User: The target is a short chain dehydrogenase/reductase domain protein from Leptospiraceae, possibly one domain of the full oxidoreductase: MILPKFKKLQLGRLVFIASSLSIVGSANSVAYSASKHSLIGFVKSLSDEWGPFGITSNAVSPGYIETSMGIQEDQVPDHRNKIIQMTPMRKIASTYEIARVVSFLLNKESSYINGANWTVDGGITAI

The starting design is an 83-residue minibinder: SLEEAMLELAKAIVEDLKENRGYEFVTKDEDDNVLLIKGDDIVIFFLPDGSLIFVIEFDDDDVDEVPSLVEEIVDKFKAFKLS

This is the structural model for those sequences.
């Protein structure tokens, strides 16, 4: 067991990038959604196992993200407009909007946030 | 691709940490692990694909143990992904 090495750990922050498909499902995404759902179980187990050492383990679940590749990796352009209209905020997040949440969770001051699955999705999974 | 989007997200996270949390980029090994340092005591590692990001901070006298700890975290996550 290697966990005894954590005795001198001053800070431990783990953040996993999940998906809105960790909470909901979508047609034609069975394996992806199952994988992202199971990641939440993994995160919650780590939060209990490593919590005694002051290590926090959390997930950030983005919705759709604007990248240089767009959101077309598995969708046609007209799907982008449908996603925007389905999203309460009527926009797709920038990578920066997701990154600042991850950065916040990694901070020393985020010491009591543990085992969380934080959606950063413009509200699409709240409705 | 999804992998390319995750890499772009990982780059944005590194930029935010450097600009807003005071980390400096120091090195990148041949496995593409990124090491960021803040002061003498802080060691941060990222998986370059952006699927797992973690911060680990040790005392100066424990720095030699950091690579072993990073490997354990990565191995546990890889074992999860394979199951």
């Amino acid at each position: 067991m290697i966990l005894p090495k954590f005795k001198k750990l001053q800070l431990g922050r783990l953040v996993f990038i999940a998906s809105s498909l960790s909470i909901v499902g979508s047609a034609n995404s069975v394996a992806y959604s199952a994988s992202k759902h199971s990641l939440i179980g993994f995160v919650k187990s780590l939060s209990d196992e490593w919590g005694p050492f002051g290590i926090t383990s959390n997930a950030v679940s983005p919705g759709y993200i604007e990248t240089s590749m767009g959101i077309q990796e598995d969708q046609v352009p007209d799907h982008r407009n449908k996603i925007i209209q389905m999203t309460p905020m009527r926009k797709i997040a920038s990578t920066y909007e997701i990154a600042r949440v991850v950065s916040f969770l990694l901070n020393k001051e985020s010491s009591y946030i543990n085992g969380a699955n934080w959606t950063v999705d413009g509200g699409i999974t709240a409705i | 691709s999804l992998e390319e989007a995750m890499l772009e997200l990982a780059k944005a996270i590194v930029e935010d940490l450097k600009e807003n949390r005071g980390y400096e980029f120091v090195t990148k090994d041949e496995d593409d692990n990124v090491l960021l340092i803040k002061g003498d005591d802080i060691v941060i590692f990222f998986l370059p694909d952006g699927s797992l990001i973690f911060v680990i901070e040790f005392d100066d006298d424990d720095v030699d143990e950091v690579p072993s700890l990073v490997e354990e975290i990565v191995d546990k996550f890889k074992a999860f992904k394979l199951s």

Where does it sit?

Model: The binder's fourth strand pairs with the target strand running from Arg13 to Ile17. Its first helix lies against the target helix spanning Thr95 to Leu106, and its second covers target Phe42, Leu46 and Trp50. All structures and binding effects here are calculated estimates that experiments would have to confirm.

User: With that design as the template, the current best, what does R21V/D62E do?

Model: Binder Arg21 hydrogen-bonds to target Ser103 and touches Asn107, while binder Asp62 forms a salt bridge with target Lys8. Predicted affinity is essentially unchanged, so the template stays. Val21 only grazes target Ser103, and Glu62 touches target Lys8 without the bridge. These polar links may matter little, though the edits could offset each other.

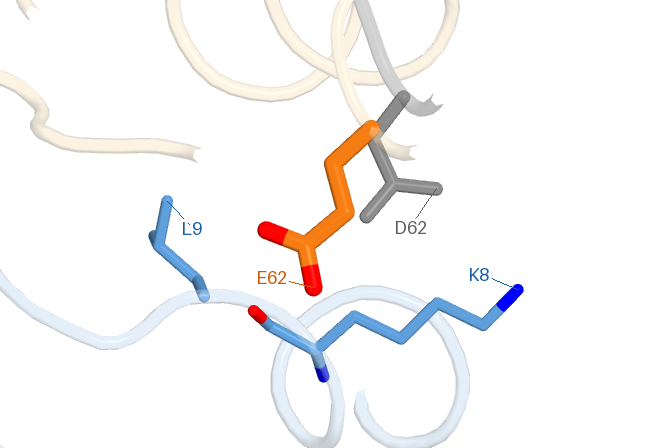
D62E near target Lys8 and Leu9, with the old side chain gray, the new one orange and target residues blue. In every panel, a dashed line is a polar contact in that particular model; only those that persist from model to model count as bonds in the text.

User: What about K81Q?

Model: Lys81, in the binder's second helix, makes no lasting contact with the target. The mutant scores above the template and replaces it. Gln81 makes none either, so the contacts leave the gain unexplained.

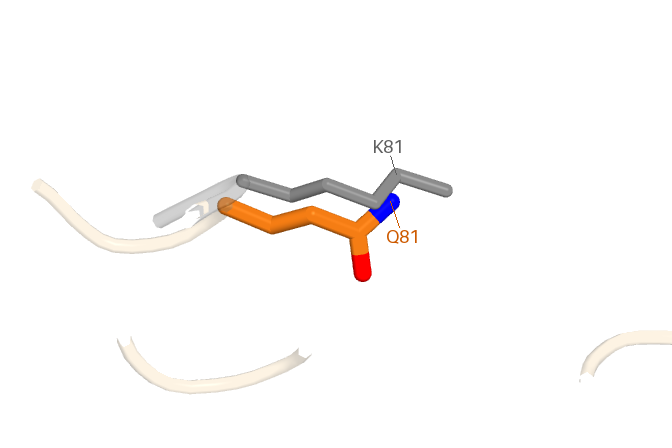
K81Q, with no target residue near enough to draw.

User: And E65D?

Model: Binder loop residue Glu65 brushes target Lys5 and Phe6. The calculation has no real preference, and the template stands. Asp65 brushes target Lys8 instead, so shortening this peripheral acid seems to matter little.

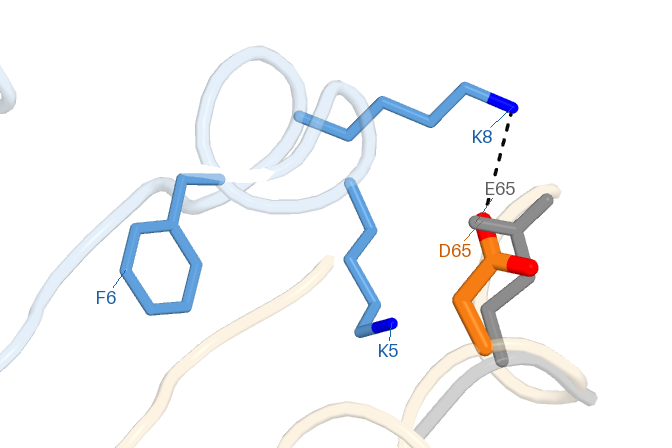
E65D with target Lys5, Phe6 and Lys8.

User: How does I53L fare?

Model: Ile53, in the binder's pairing strand, has a backbone hydrogen bond to target Val15 and rests against Ile17 and Leu106. Predicted affinity decreases. Leu53 keeps the bond but loses both side-chain contacts. Isoleucine branches next to the backbone, a shape that suits strands and may fit better here.

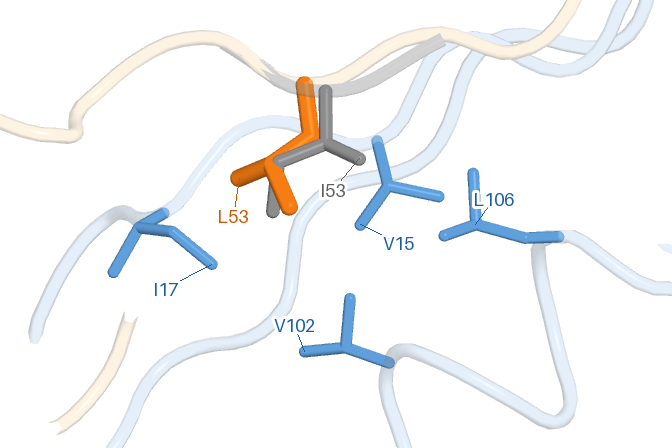
I53L among target Val15, Ile17, Val102 and Leu106.

User: What happens with L17A/S51G?

Model: Leu17, in the binder's first helix, touches target Ser103 and Leu106. Binder Ser51, just before the pairing strand, bonds through its backbone to target Ile17. The pair is disfavored by the calculation. Ala17 no longer reaches the target, while Gly51 retains the bond. Lost packing or added flexibility could be responsible.

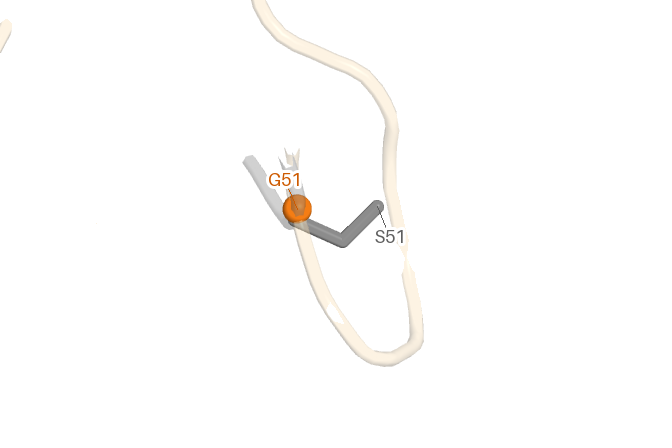
S51G, with no target residue close enough to show.

User: And L52F?

Model: Binder Leu52 sits in the pairing strand against target Phe16. The mutant is a poorer predicted binder. Phe52 only skims target Val15, Phe16 and Ile17, suggesting that the rigid ring cannot settle where leucine does.

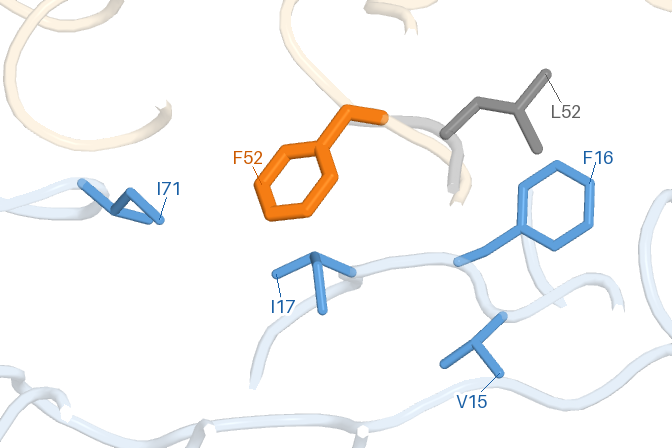
L52F beside target Val15, Phe16, Ile17 and Ile71.

User: What does F77Y do?

Model: Phe77, in the binder's second helix, lies against target Phe16 and Phe42. Predicted affinity increases, and this mutant becomes the template. Tyr77 preserves both aromatic contacts, and binder Glu57 regains a backbone bond to target Gln10. The hydroxyl has no evident partner, so its role is unclear.

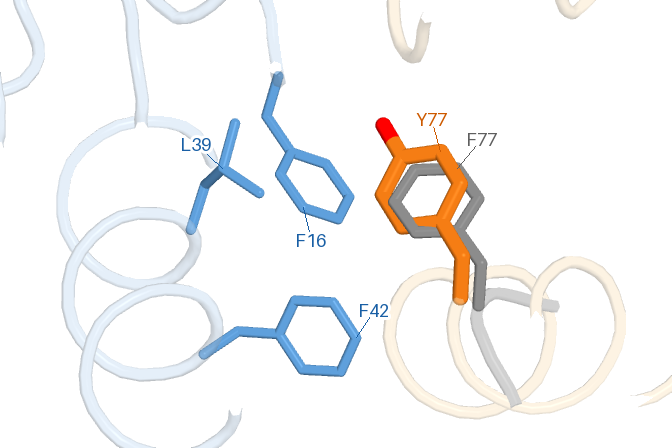
F77Y with target Phe16, Leu39 and Phe42.

User: How about S51G/I56R?

Model: Binder Ser51 makes its backbone bond to target Ile17, and Ile56, farther along the pairing strand, touches target Leu9. The mutant scores far below the template. Arg56 forms a backbone bond to target Leu11, but binder Gly51 and Ile53 lose theirs to target Ile17 and Val15. The strand pairing appears to come partly undone.

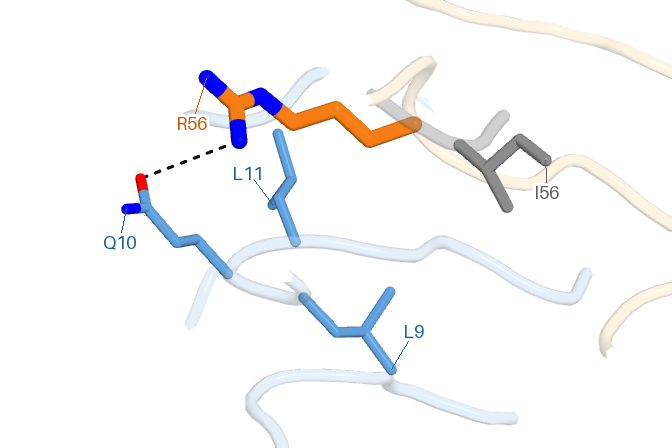
I56R near target Leu9, Gln10 and Leu11.

User: And I56R alone?

Model: This isolates the replacement of binder Ile56, the hydrophobic partner of target Leu9. Predicted affinity decreases, though less than for the pair. The binder repositions, with Arg56 bonding to the backbones of target Arg13 and Leu106, and its first helix loses contact with target Tyr32, Ile17 and Thr95. A long, charged side chain probably fits poorly in the original arrangement.

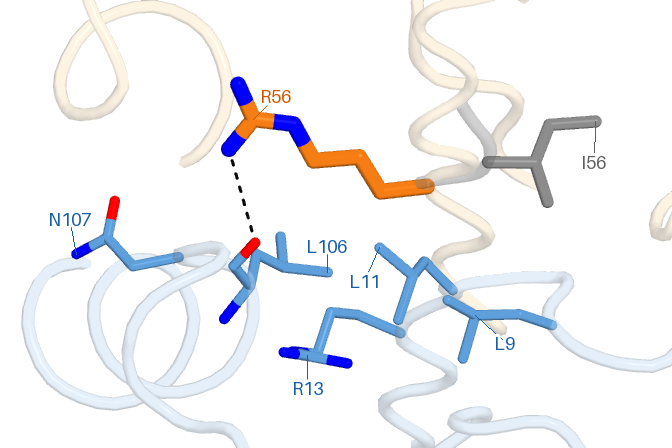
I56R with target Leu9, Leu11, Arg13, Leu106 and Asn107.

User: What about V55A/L69F?

Model: Binder Val55 pairs its backbone with target Arg13 and touches Leu106. Leu69, in the binder's second helix, contacts target Phe6 and Leu9. The combination is favored by the calculation, and both edits enter the template. Ala55 keeps the backbone bond but gives up target Leu106, while Phe69 meets target Leu9 and Ile55. The ring may fill that hydrophobic patch better, but neither edit can be credited separately.

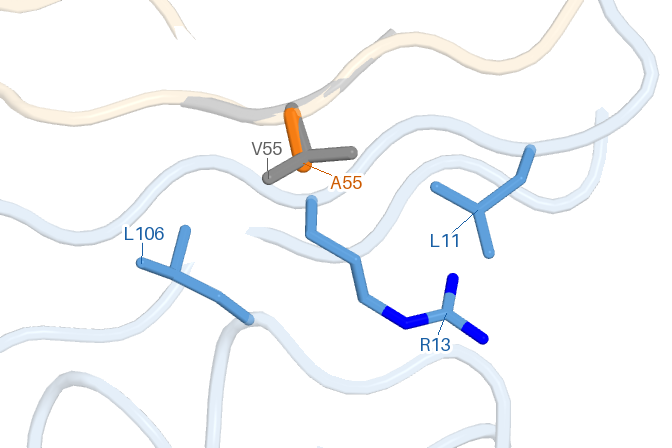
V55A beside target Leu11, Arg13 and Leu106.

User: What does S51G do by itself?

Model: Binder Ser51 still has its backbone bond to target Ile17. The mutant scores below the template. Gly51 makes the same bond, so the contacts offer no explanation. Glycine may loosen the entry into the strand.

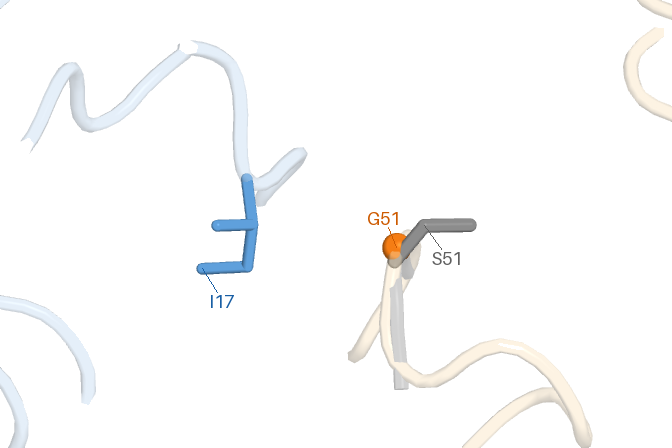
S51G next to target Ile17.

User: And E15Y/K76W?

Model: Glu15, in the binder's first helix, hydrogen-bonds to target Tyr96. Lys76, in its second, lies along target Phe42, Leu46 and Trp50 and forms a salt bridge with Glu49. This mutant is a poorer predicted binder. Tyr15 loses touch with the target, and Trp76 keeps the hydrophobic contacts without the bridge. Either polar loss could matter. Lysine seems apt because it offers both a greasy stem and a charged tip.

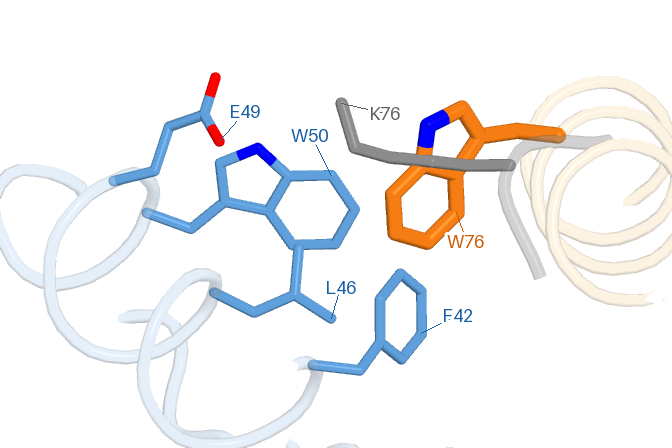
K76W with target Phe42, Leu46, Glu49 and Trp50.

User: How does Y77I fare?

Model: Binder Tyr77 rests on target Phe16 and Phe42. Predicted affinity decreases sharply. Ile77 still reaches both, but the binder sits differently, losing the bond from its Ser51 to target Ile17 and the contact from its Leu52 to target Phe16. An aromatic ring probably seats the helix better than a smaller, branched side chain.

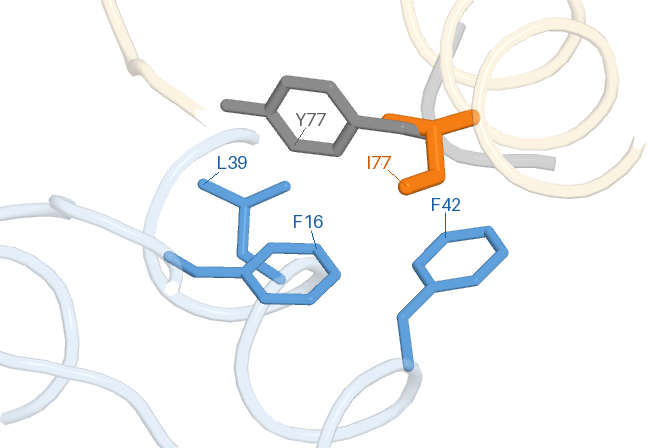
Y77I with target Phe16, Leu39 and Phe42, the old binder overlaid on the new pose.

User: What happens with L9A?

Model: Leu9, in the binder's first helix, nestles among target Ile17, Thr95, Ile98 and Ala99. The edit is strongly disfavored by the calculation. Ala9 makes only glancing contact with target Ala99, probably leaving a hydrophobic pocket unfilled.

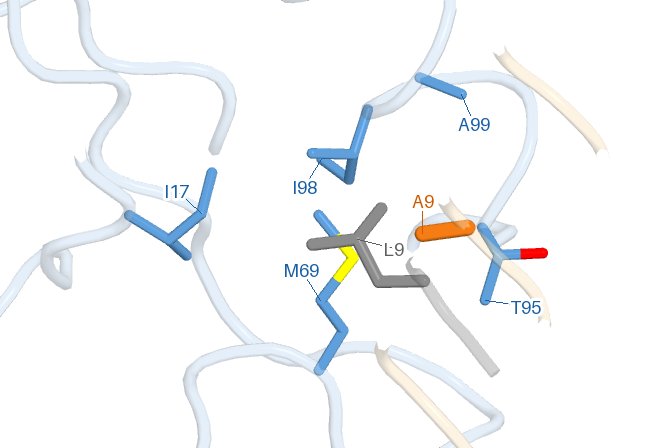
L9A among target Ile17, Met69, Thr95, Ile98 and Ala99.

User: And S51Q?

Model: Binder Ser51 contacts the target through its backbone bond to Ile17. The mutant scores below the template. Gln51 keeps that bond and adds one to target Lys36, so the contacts do not explain the decline. Since glycine also loses, serine may best suit the local loop shape.

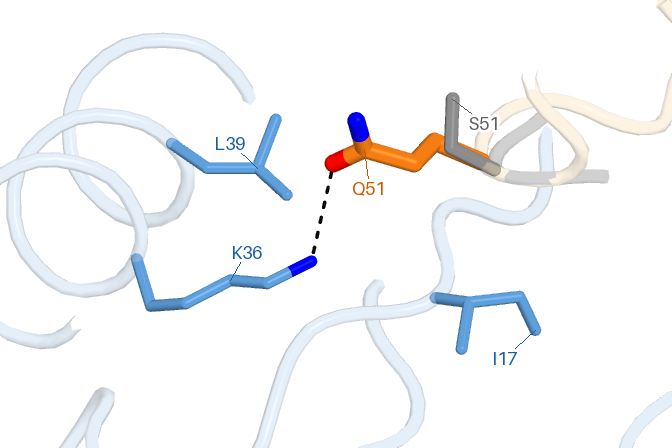
S51Q near target Ile17, Lys36 and Leu39.

User: What does I53L do in the current template?

Model: Binder Ile53 still pairs with target Val15 and touches Ile17 and Leu106. Predicted affinity again decreases. This time Leu53 retains all of these and also reaches target Val102. Lost contacts therefore cannot explain both results, and isoleucine's preference for strands is the more consistent inference.

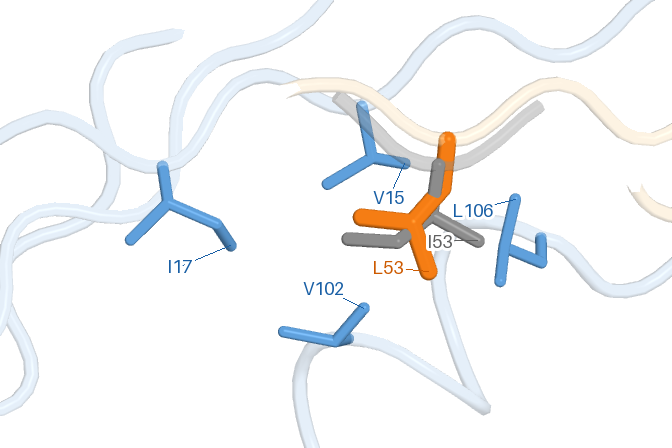
I53L with target Val15, Ile17, Val102 and Leu106.

User: How about L9P/E65N?

Model: Binder Leu9 fills the pocket of target Ile17, Thr95, Ile98 and Ala99, and binder Glu65 now forms a salt bridge with target Lys8. The mutant is a much poorer predicted binder. The binder moves, Pro9 just brushes target Ile65 and Thr67, and Asn65 has no lasting partner. Proline disrupts helices and vacates the pocket, making it the likelier cause given L9A, although the lost bridge may contribute.

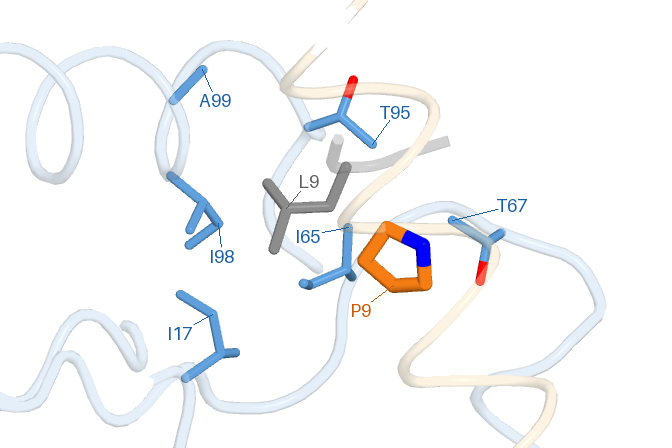
L9P with target Ile17, Ile65, Thr67, Thr95, Ile98 and Ala99.

User: And F54Y?

Model: Phe54, in the binder's pairing strand, lies against target Leu14. The mutant scores above the template and takes its place. Tyr54 keeps that contact, while binder Glu4 gains target Ile71 and binder Ile73 gains target Leu46. The hydroxyl shows no bond to the target, so its benefit may be indirect.

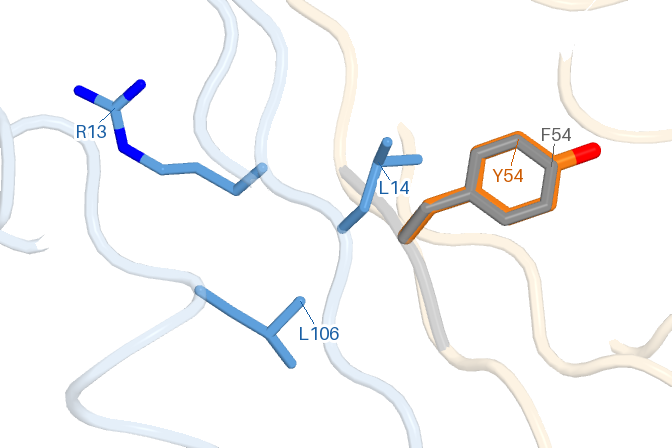
F54Y beside target Arg13, Leu14 and Leu106.

User: What about Y54F/S68L?

Model: Binder Tyr54 touches target Leu14, while Ser68, in the binder's second helix, has no persistent target contact. Predicted affinity decreases. Phe54 still meets target Leu14 and Leu68 grazes target Lys5, but binder Phe69 and Glu72 lose target Trp50. Undoing the favored tyrosine could account for the decline, though S68L may share in it.

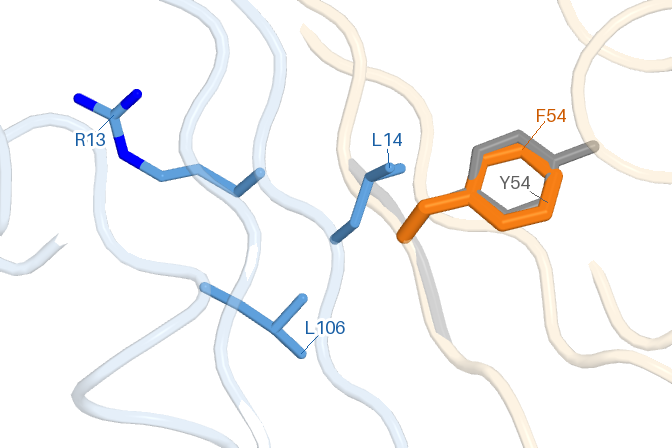
Y54F with target Arg13, Leu14 and Leu106.

User: Which design comes out best?

Model: The template carrying F54Y/V55A/L69F/F77Y/K81Q, which is a far better predicted binder than the start and has a confidently modelled interface: SLEEAMLELAKAIVEDLKENRGYEFVTKDEDDNVLLIKGDDIVIFFLPDGSLIYAIEFDDDDVDEVPSFVEEIVDKYKAFQLS

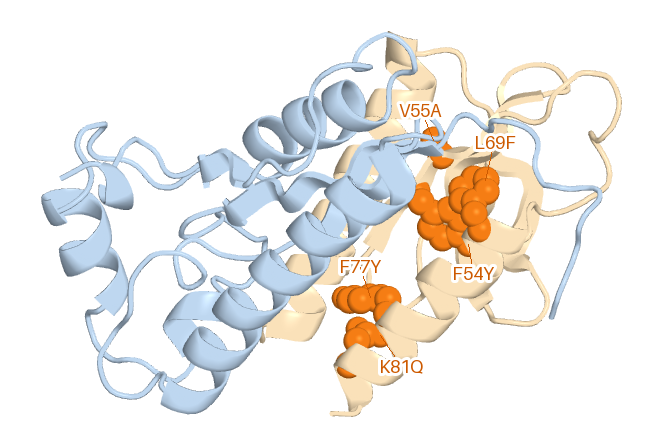
The whole final complex, with the target pale blue, the binder pale orange and side chains that differ from the start as orange spheres.

User: So what does this target want from a binder?

Model: The predictions favor a strand paired along target Arg13 to Ile17, flanked by helices that cover hydrophobic surfaces. In and beside that strand, they prefer binder Ser51, Leu52 against target Phe16, the branched Ile53 against target Ile17 and Leu106, Tyr54 over target Leu14, and isoleucine over arginine at 56.

The binder's first helix does best with Leu9 filling the pocket by target Ile17, Ile98 and Ala99. Its second favors an aromatic residue at 77, preferably tyrosine, against target Phe16 and Phe42. Binder Phe69 is favored together with Ala55, and Gln81 for reasons unknown. Binder Glu15 and Lys76, the partners of target Tyr96 and Glu49, are worth keeping, on evidence from a joint edit.

The calculations argue against shrinking binder Leu9, putting a ring at 52, swapping Ile53 for leucine, removing the ring at 77, or placing glycine or glutamine at 51. They also suggest that added contacts alone do not raise predicted affinity, and that side-chain shape and intact strand pairing matter more.